The target was a PRC-barrel domain-containing protein from Eubacteriales, or possibly one domain of it. Its site comprised largely hydrophobic strands bordered by loops bearing polar and charged residues.

Target sequence: MESIVCTDEKTTGQDSDTPMMREGETMLTSLQKMVGLPVIWQDRQMGYVERAVPNASAKRLGGVVVRRGLGAAKWLPPSTIAMVGEQCVLITQKPGHMPDGKECALSRAYLTTGECVGEVTDAVFDGATLKLVALEISGGPFYSLMGRKSYAADFRVCETEGRRGGVVIPKLVSWAELERTLGEEDEE

Starting minibinder, 67 residues: MLERVLRELRRLGSRILLIERFPHNGRTNYVITFIDPDASPDSDEVIVLIFPDEDDPEIYLFRLPRR

Folding the sequences together gives this model.
């Protein structure tokens, strides 16, 4: 594969380049959107994202599980991830061994009143900084099929007996409200 | 360097879909996604270029399924 796909001719015929641009430093993605992305280290494809693991307590991506064909699953800690883009995940070190221990799975969401409002179905994060900005919450399988999704930008992880994680949230918002809130934080 | 790469891609008839810019190790880095002008109309493949914002960088090229 050539490093540059171009000829040596220095002819002009173009003036402006303005495709769909994803500029700026806020590059929202999600754990689910990451599944299947090719993982790239330098000049090599190292496999595909099998799943992304949140660290909801630290409000960051916790790591990424990578698989290559029939081989064993490998691990990417967040410190080895340079960027999560639309087409690939860029990394700075080869994937390593899966860590010992258990993934902390988030399952249920509760209002501060104690009412269960659904389950955590995804987490939204910034692809460049890897910070979690919101959890995606669905009220159940029927509502998920109808496309009803809500978000919690403010949440607290509850440690429960038996190691099942849950979150407590003050309120649910729509995607539109979430986007407006993120814009307001930039205007201090 | 970004401008030279974009100029060459346009000269070759490539349709540029996305330009992503991110900081890493104190440098700006680019990921450019485009459709190969020679690709079959039925192809859903894209080409992704990755390079730092340096003079004469090594540019990595990958053919990936379009997302």
């Amino acid at each position: 594969m050539e490093s540059i796909v171009c000829t040596d001719e220095k002819t002009t015929g173009q003036d402006s380049d303005t495709p769909m641009m994803r500029e700026g430093e806020t590059m929202l993605t999600s754990l689910q959107k990451m599944v299947g992305l090719p993982v790239i280290w330098q000049d090599r494809q190292m496999g595909y994202v099998e799943r992304a693991v949140p660290n909801a307590s630290a409000k960051r991506l916790g790591g990424v599980v990578v698989r290559r064909g029939l081989g064993a699953a490998k691990w990417l800690p967040p410190s080895t991830i340079a960027m999560v883009g639309e087409q690939c995940v860029l990394i700075t070190q080869k994937p390593g061994h899966m860590p010992d221990g258990k993934e902390c799975a988030l399952s249920r969401a509760y209002l501060t009143t104690g009412e269960c409002v659904g389950e955590v179905t995804d987490a939204v994060f910034d692809g460049a900084t890897l910070k979690l900005v919101a959890l995606e919450i669905s009220g159940g399988p029927f509502y998920s099929l109808m496309g009803r999704k809500s978000y919690a930008a403010d949440f607290r992880v509850c440690e429960t007996e038996g190691r099942r994680g849950g979150v407590v949230i003050p309120k649910l918002v729509s995607w539109a409200e979430l986007e407006r809130t993120l814009g307001e934080e930039d205007e201090e | 360097m970004l401008e030279r790469v974009l100029r060459e891609l346009r000269r070759l008839g490539s349709r540029i879909l996305l330009i992503e810019r991110f900081p890493h190790n104190g440098r700006t880095n680019y990921v450019i996604t485009f459709i190969d002008p020679d690709a079959s109309p039925d192809s859903d493949e894209v080409i992704v270029l990755i390079f730092p914002d340096e003079d004469d960088p090594e540019i990595y090229l990958f053919r990936l399924p379009r997302r």

Initially, binder F22, V31, I50, F62 and L64 covered a surface that included target P38, I40, A82, M83 and L90. Around it, binder E20 and R67 formed hydrogen bonds, and binder Y60 lay against target Q42 and D43. All structures were modelled, and the binding effects estimated from them have not been tested experimentally. Substitutions always refer to the binder, and each variant was compared with the parent sequence, the best design up to that point.

When F62Y/R67M was introduced, the predicted complex was far weaker, and the binder could not be placed reliably. Methionine lacks the guanidinium group with which R67 had bonded to the backbone of target K33, V35 and G36, while tyrosine added a hydroxyl to a ring adjoining target I40. Either could have been responsible.

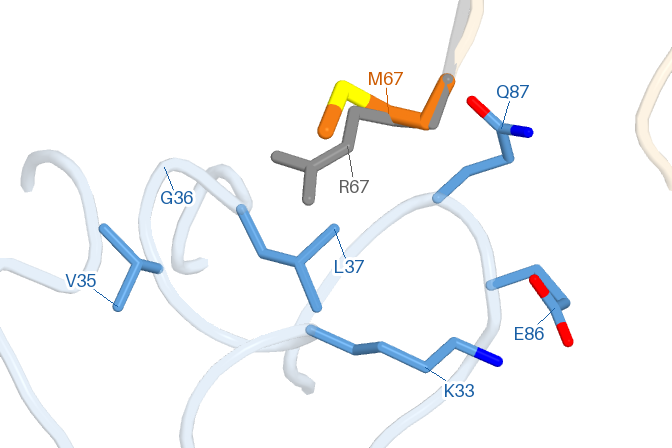
R67M overlaid on the parent pose, with the old side chain gray, the new one orange and target residues, including K33, V35 and G36, blue. Throughout, dashed lines are the polar contacts of just the one model drawn; the description keeps to bonds found in a majority of the models.

With L6F/R21K/Y60H/F62Y present, the binder's hold was expected to loosen greatly. No dependable binding mode emerged. The substitutions altered both aromatic residues facing target I40 and Q42 to Q45, although effects from the more peripheral binder positions 6 and 21 could not be excluded.

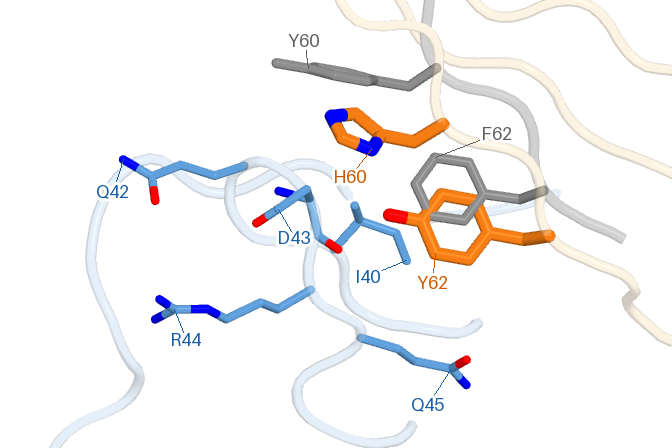
F62Y and Y60H beside target I40 and Q42 to Q45.

The complex formed with the binder bearing M1R/L2S/I19V/L61E was predicted to be tighter, and this variant became the parent sequence. The binder shifted, and V19 retained contact with target M21 but lost target P19 and a backbone hydrogen bond to target R22. The other three positions made no persistent contact, so the interface did not explain the gain.

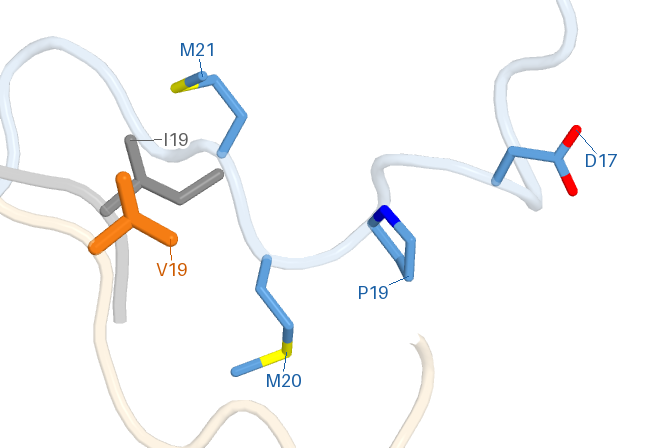
I19V near target P19, M20 and M21.

The modelled grip of the N29L/Y60R variant loosened. L29 reached target L90, and R60 lay against target Q42 and D43 as tyrosine had, without forming a salt bridge. Meanwhile, binder F22 exchanged target A82 and L90 for V84, G127 and A128, and binder H24 left target T92. These mixed changes identified no single cause.

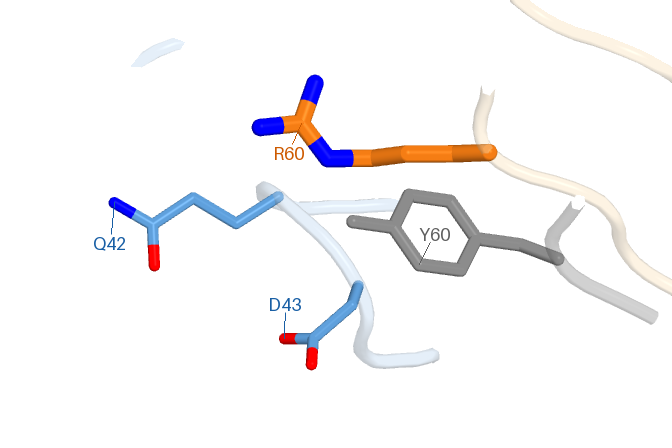
Y60R beside target Q42 and D43.

Following L17N/R21N/Y30R, the target was predicted to be bound far worse, with no well-defined pose. Only L17 had even grazed the target, at M20. Since all three positions lay in strands, replacing two hydrophobic residues with polar ones may have destabilized the binder's own sheet.

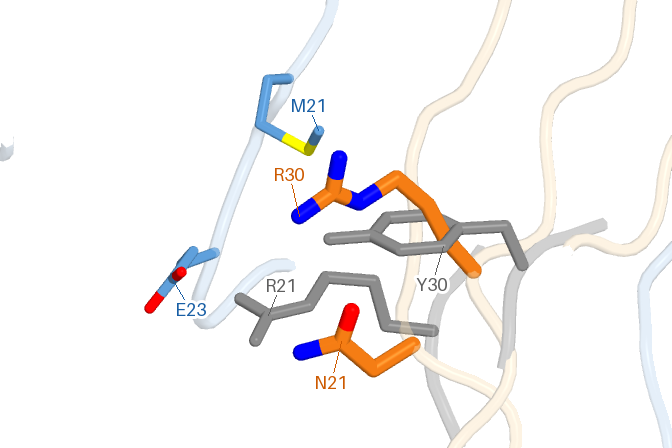
R21N and Y30R overlaid on the parent pose near target M21 and E23.

When Y30D/F62Y/R67E was introduced, the computed complex was much weaker and its geometry uncertain. Glutamate could not donate the hydrogen bonds that R67 had made to the backbone of target K33 and V35. Its effect was inseparable, however, from those of the recurring F62Y and of an aspartate, which generally suits strands poorly.

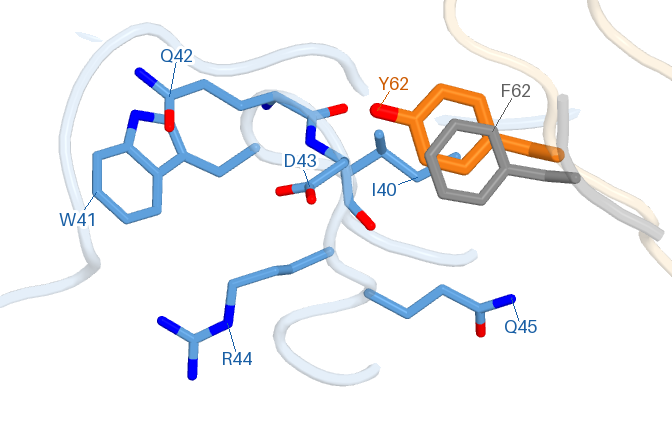
F62Y overlaid on the parent pose beside target I40 to Q45.

With E20K/F22Y/V48I/R66Q present, the hold was expected to loosen sharply, and no credible pose was obtained. E20 had bonded to the backbone of target E86, while F22 had rested on target A82, M83 and L90. Charge reversal at the first position and a hydroxyl in the nonpolar surroundings of the second were both plausible liabilities.

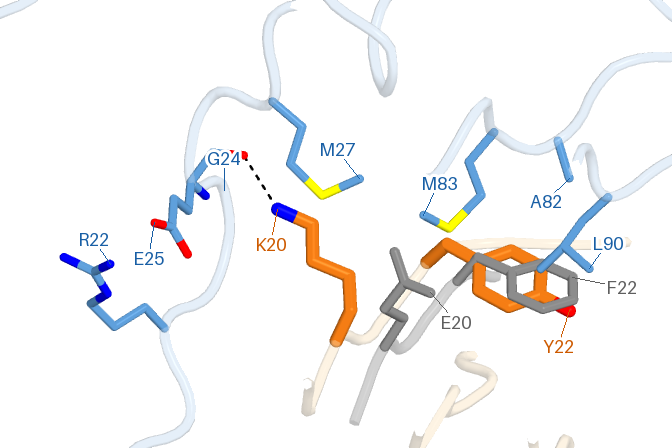
E20K and F22Y with target R22, M27, A82, M83 and L90.

The complex with the binder bearing L18I/F22T/L64I was predicted to be looser. In a shifted pose, both isoleucines preserved the earlier contacts, and I64 added target Q87. T22 touched target M83 and A128 but lost A82 and L90, suggesting that threonine was too small to stand in for the ring.

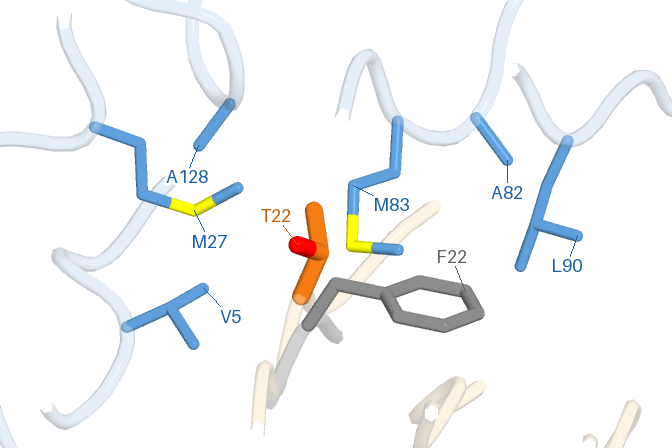
F22T among target A82, M83, L90 and A128.

The predicted grip of the I50Q/Y60D/P65D/R67K variant loosened greatly, leaving its placement unresolved. Glutamine put a polar group where I50 had met target I40 and L90, and D60 risked repulsion from target D43. Lysine may also have reproduced the hydrogen bonds of binder R67 poorly.

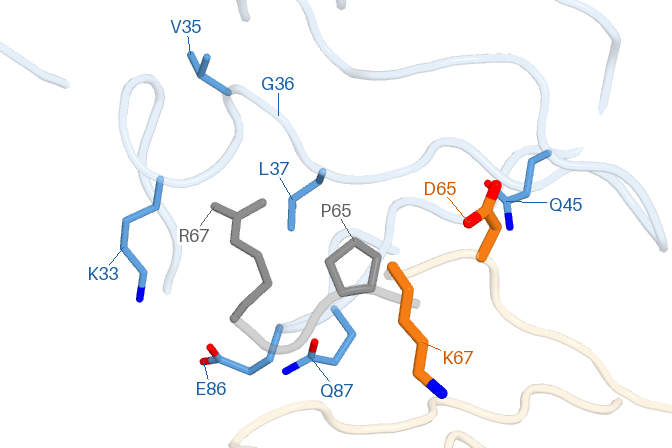
R67K and P65D overlaid on the parent pose near target K33, V35, Q45 and Q87.

Following L9M/F62N/L64E/R66F, much poorer binding was predicted, without a reliable arrangement of the two chains. F62 and L64 had covered target I40 and P38, respectively, and an amide and a carboxylate were probably ill suited to these nonpolar partners.

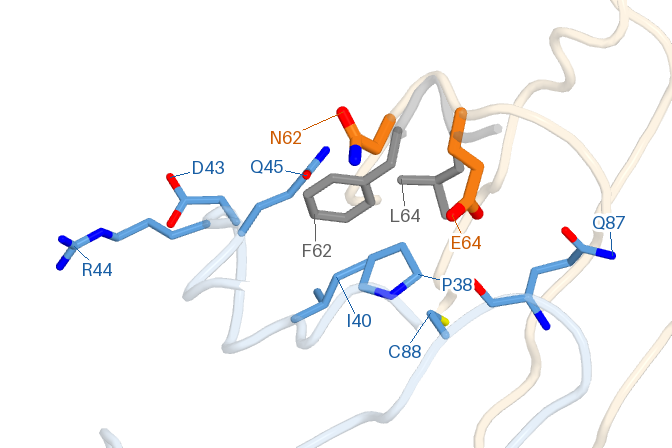
F62N and L64E overlaid on the parent pose beside target P38, I40 and D43.

When R1K/R10P/F62L/L64I was introduced, the modelled complex was weaker. The pose shifted, with L62 retaining target I40, D43 and R44 but losing Q45, and I64 touching target P38 and Q87. Reduced coverage at position 62 may have mattered, as may a proline within the binder's helix, although that residue made no lasting target contact.

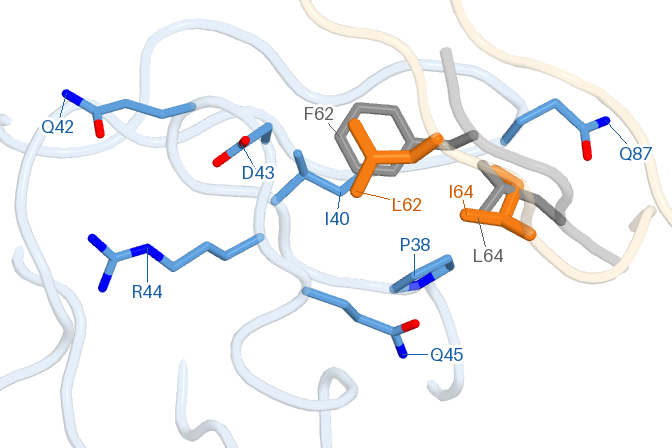
F62L and L64I with target P38, I40, Q45 and Q87.

With R1G/L18Y/E20Y/R67L present, the hold was expected to be far looser, and the binder found no convincing position. Bulky tyrosines replaced two residues that had engaged target E86, while leucine could not hydrogen-bond to target K33 and V35 through its side chain. Two polar attachments were thus probably disturbed together.

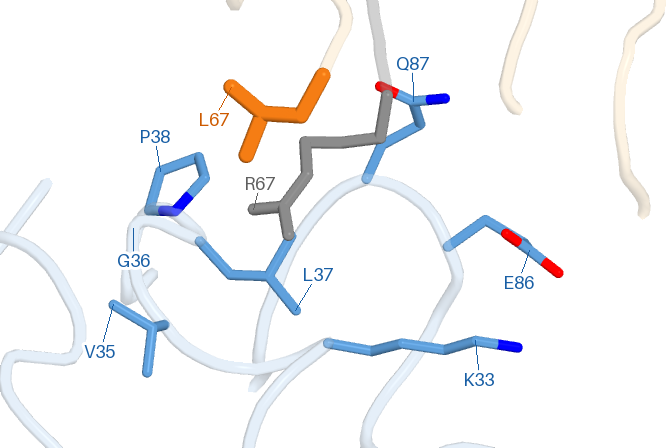
R67L near target K33, V35, L37 and Q87.

The complex with the binder bearing H24K/N29L was predicted to be tighter, and both substitutions were carried forward. K24 gave up the histidine's contact with target T92 and only brushed A82, whereas L29 settled on target M83 and L90, which asparagine had not engaged. As the pose shifted, binder F22 traded target A82 and L90 for M27 and V84. Added hydrophobic contact may have helped, but the earlier result with N29L/Y60R implied that any benefit depended on context.

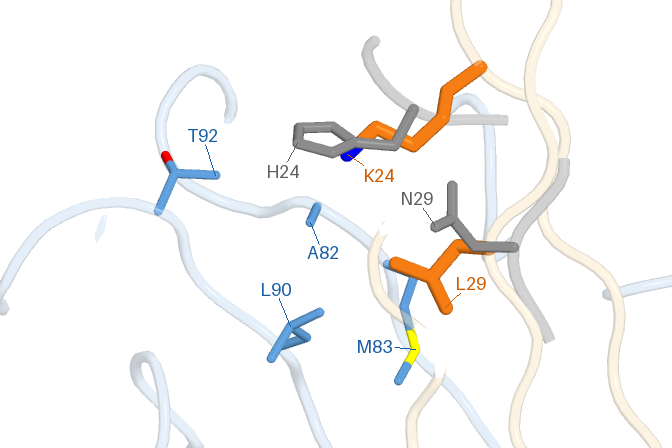
H24K and N29L beside target A82, M83, L90 and T92.

The computed grip of the R1L/R21K/T33N/Y60F variant loosened. K21 lacked the salt bridge to target E23 that R21 made in the new parent sequence, and N33 retained little of the threonine's contact with target Q87. F60 kept the tyrosine's partners, and L1 gained target M21, apparently without offsetting the losses.

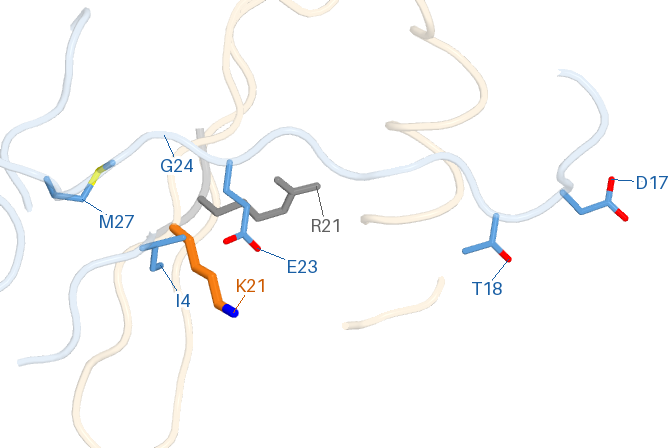
R21K near target E23, G24 and M27.

Following P23I/L29E/V46A/R66I, the target was predicted to be bound far worse, and no trustworthy pose remained. Three of the replaced residues had only skimmed the target, whereas L29 had lain on target M83 and L90. A charge against that hydrophobic pair was the most evident explanation, though it was not tested alone.

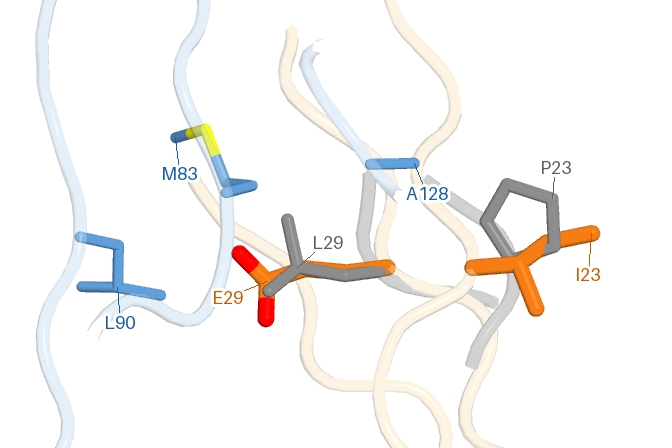
L29E and P23I overlaid on the parent pose near target M83, L90 and A128.

When R27V/I47L/Y60R was introduced, the predicted complex was tighter, and all three substitutions were retained. Unlike in the N29L/Y60R variant, R60 formed a salt bridge with target D43. The binder also shifted, bringing its L64 onto target I40 and C88 and its V31 back onto target M83, while its L29 left target L90. Positions 27 and 47 had no sustained target contact but may have influenced the pose, so the gain could not be assigned to the salt bridge alone.

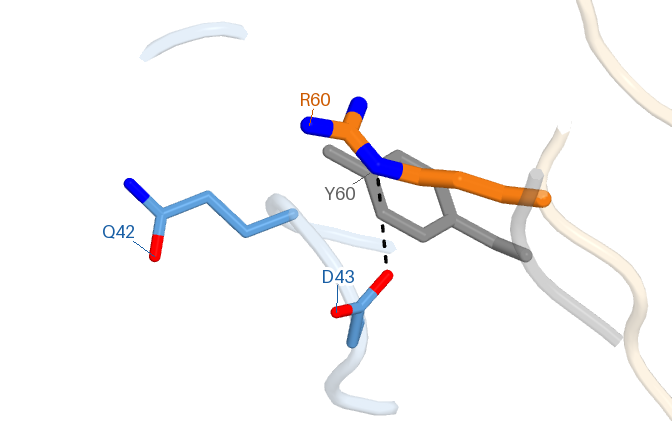
Y60R with target Q42 and D43.

This last variant was the best overall and was predicted to bind far better than the starting design. It combined M1R/L2S/I19V/L61E, H24K/N29L and R27V/I47L/Y60R, and its interface was modelled with confidence.

Final sequence: RSERVLRELRRLGSRILLVERFPKNGVTLYVITFIDPDASPDSDEVLVLIFPDEDDPEIREFRLPRR

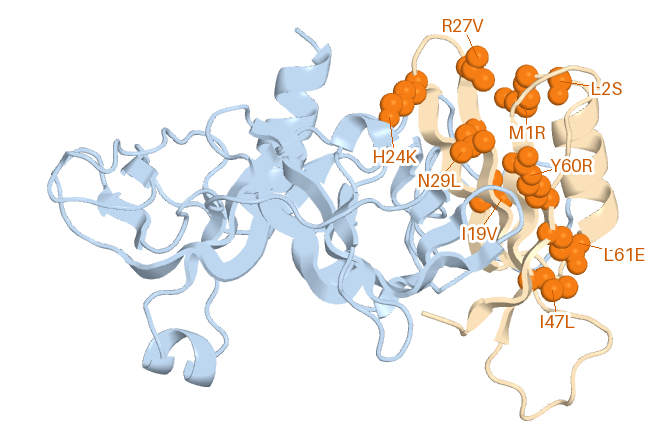
The final complex, with the target pale blue, the binder pale orange and side chains that differ from the start as orange spheres.

Overall, the predictions favored a hydrophobic sheet face with polar attachments at its margins. Phenylalanine suited binder position 22, against target M27, M83 to G85, G127 and A128, and position 62, against target I40 and D43. Aliphatic residues at binder positions 31, 50 and 64 covered target M83, L90, P38, I40 and C88. At the margins, binder E20 bonded to the backbone of target E86, binder K24 to that of target I81 and A128, and binder R60 paired with target D43. Arginine was also preferred at binder position 67, where every variant replacing it fared far worse, although only its backbone bond to target Q87 persisted in the final model.

Because no substitution was examined singly, the liabilities remained inferences. The predictions disfavored polar or charged replacements for the hydrophobic residues at binder positions 29, 50, 62 and 64, smaller or hydroxylated side chains at 22 and 62, loss of E20 or R67, and changes likely to disrupt the binder's own helix or sheet.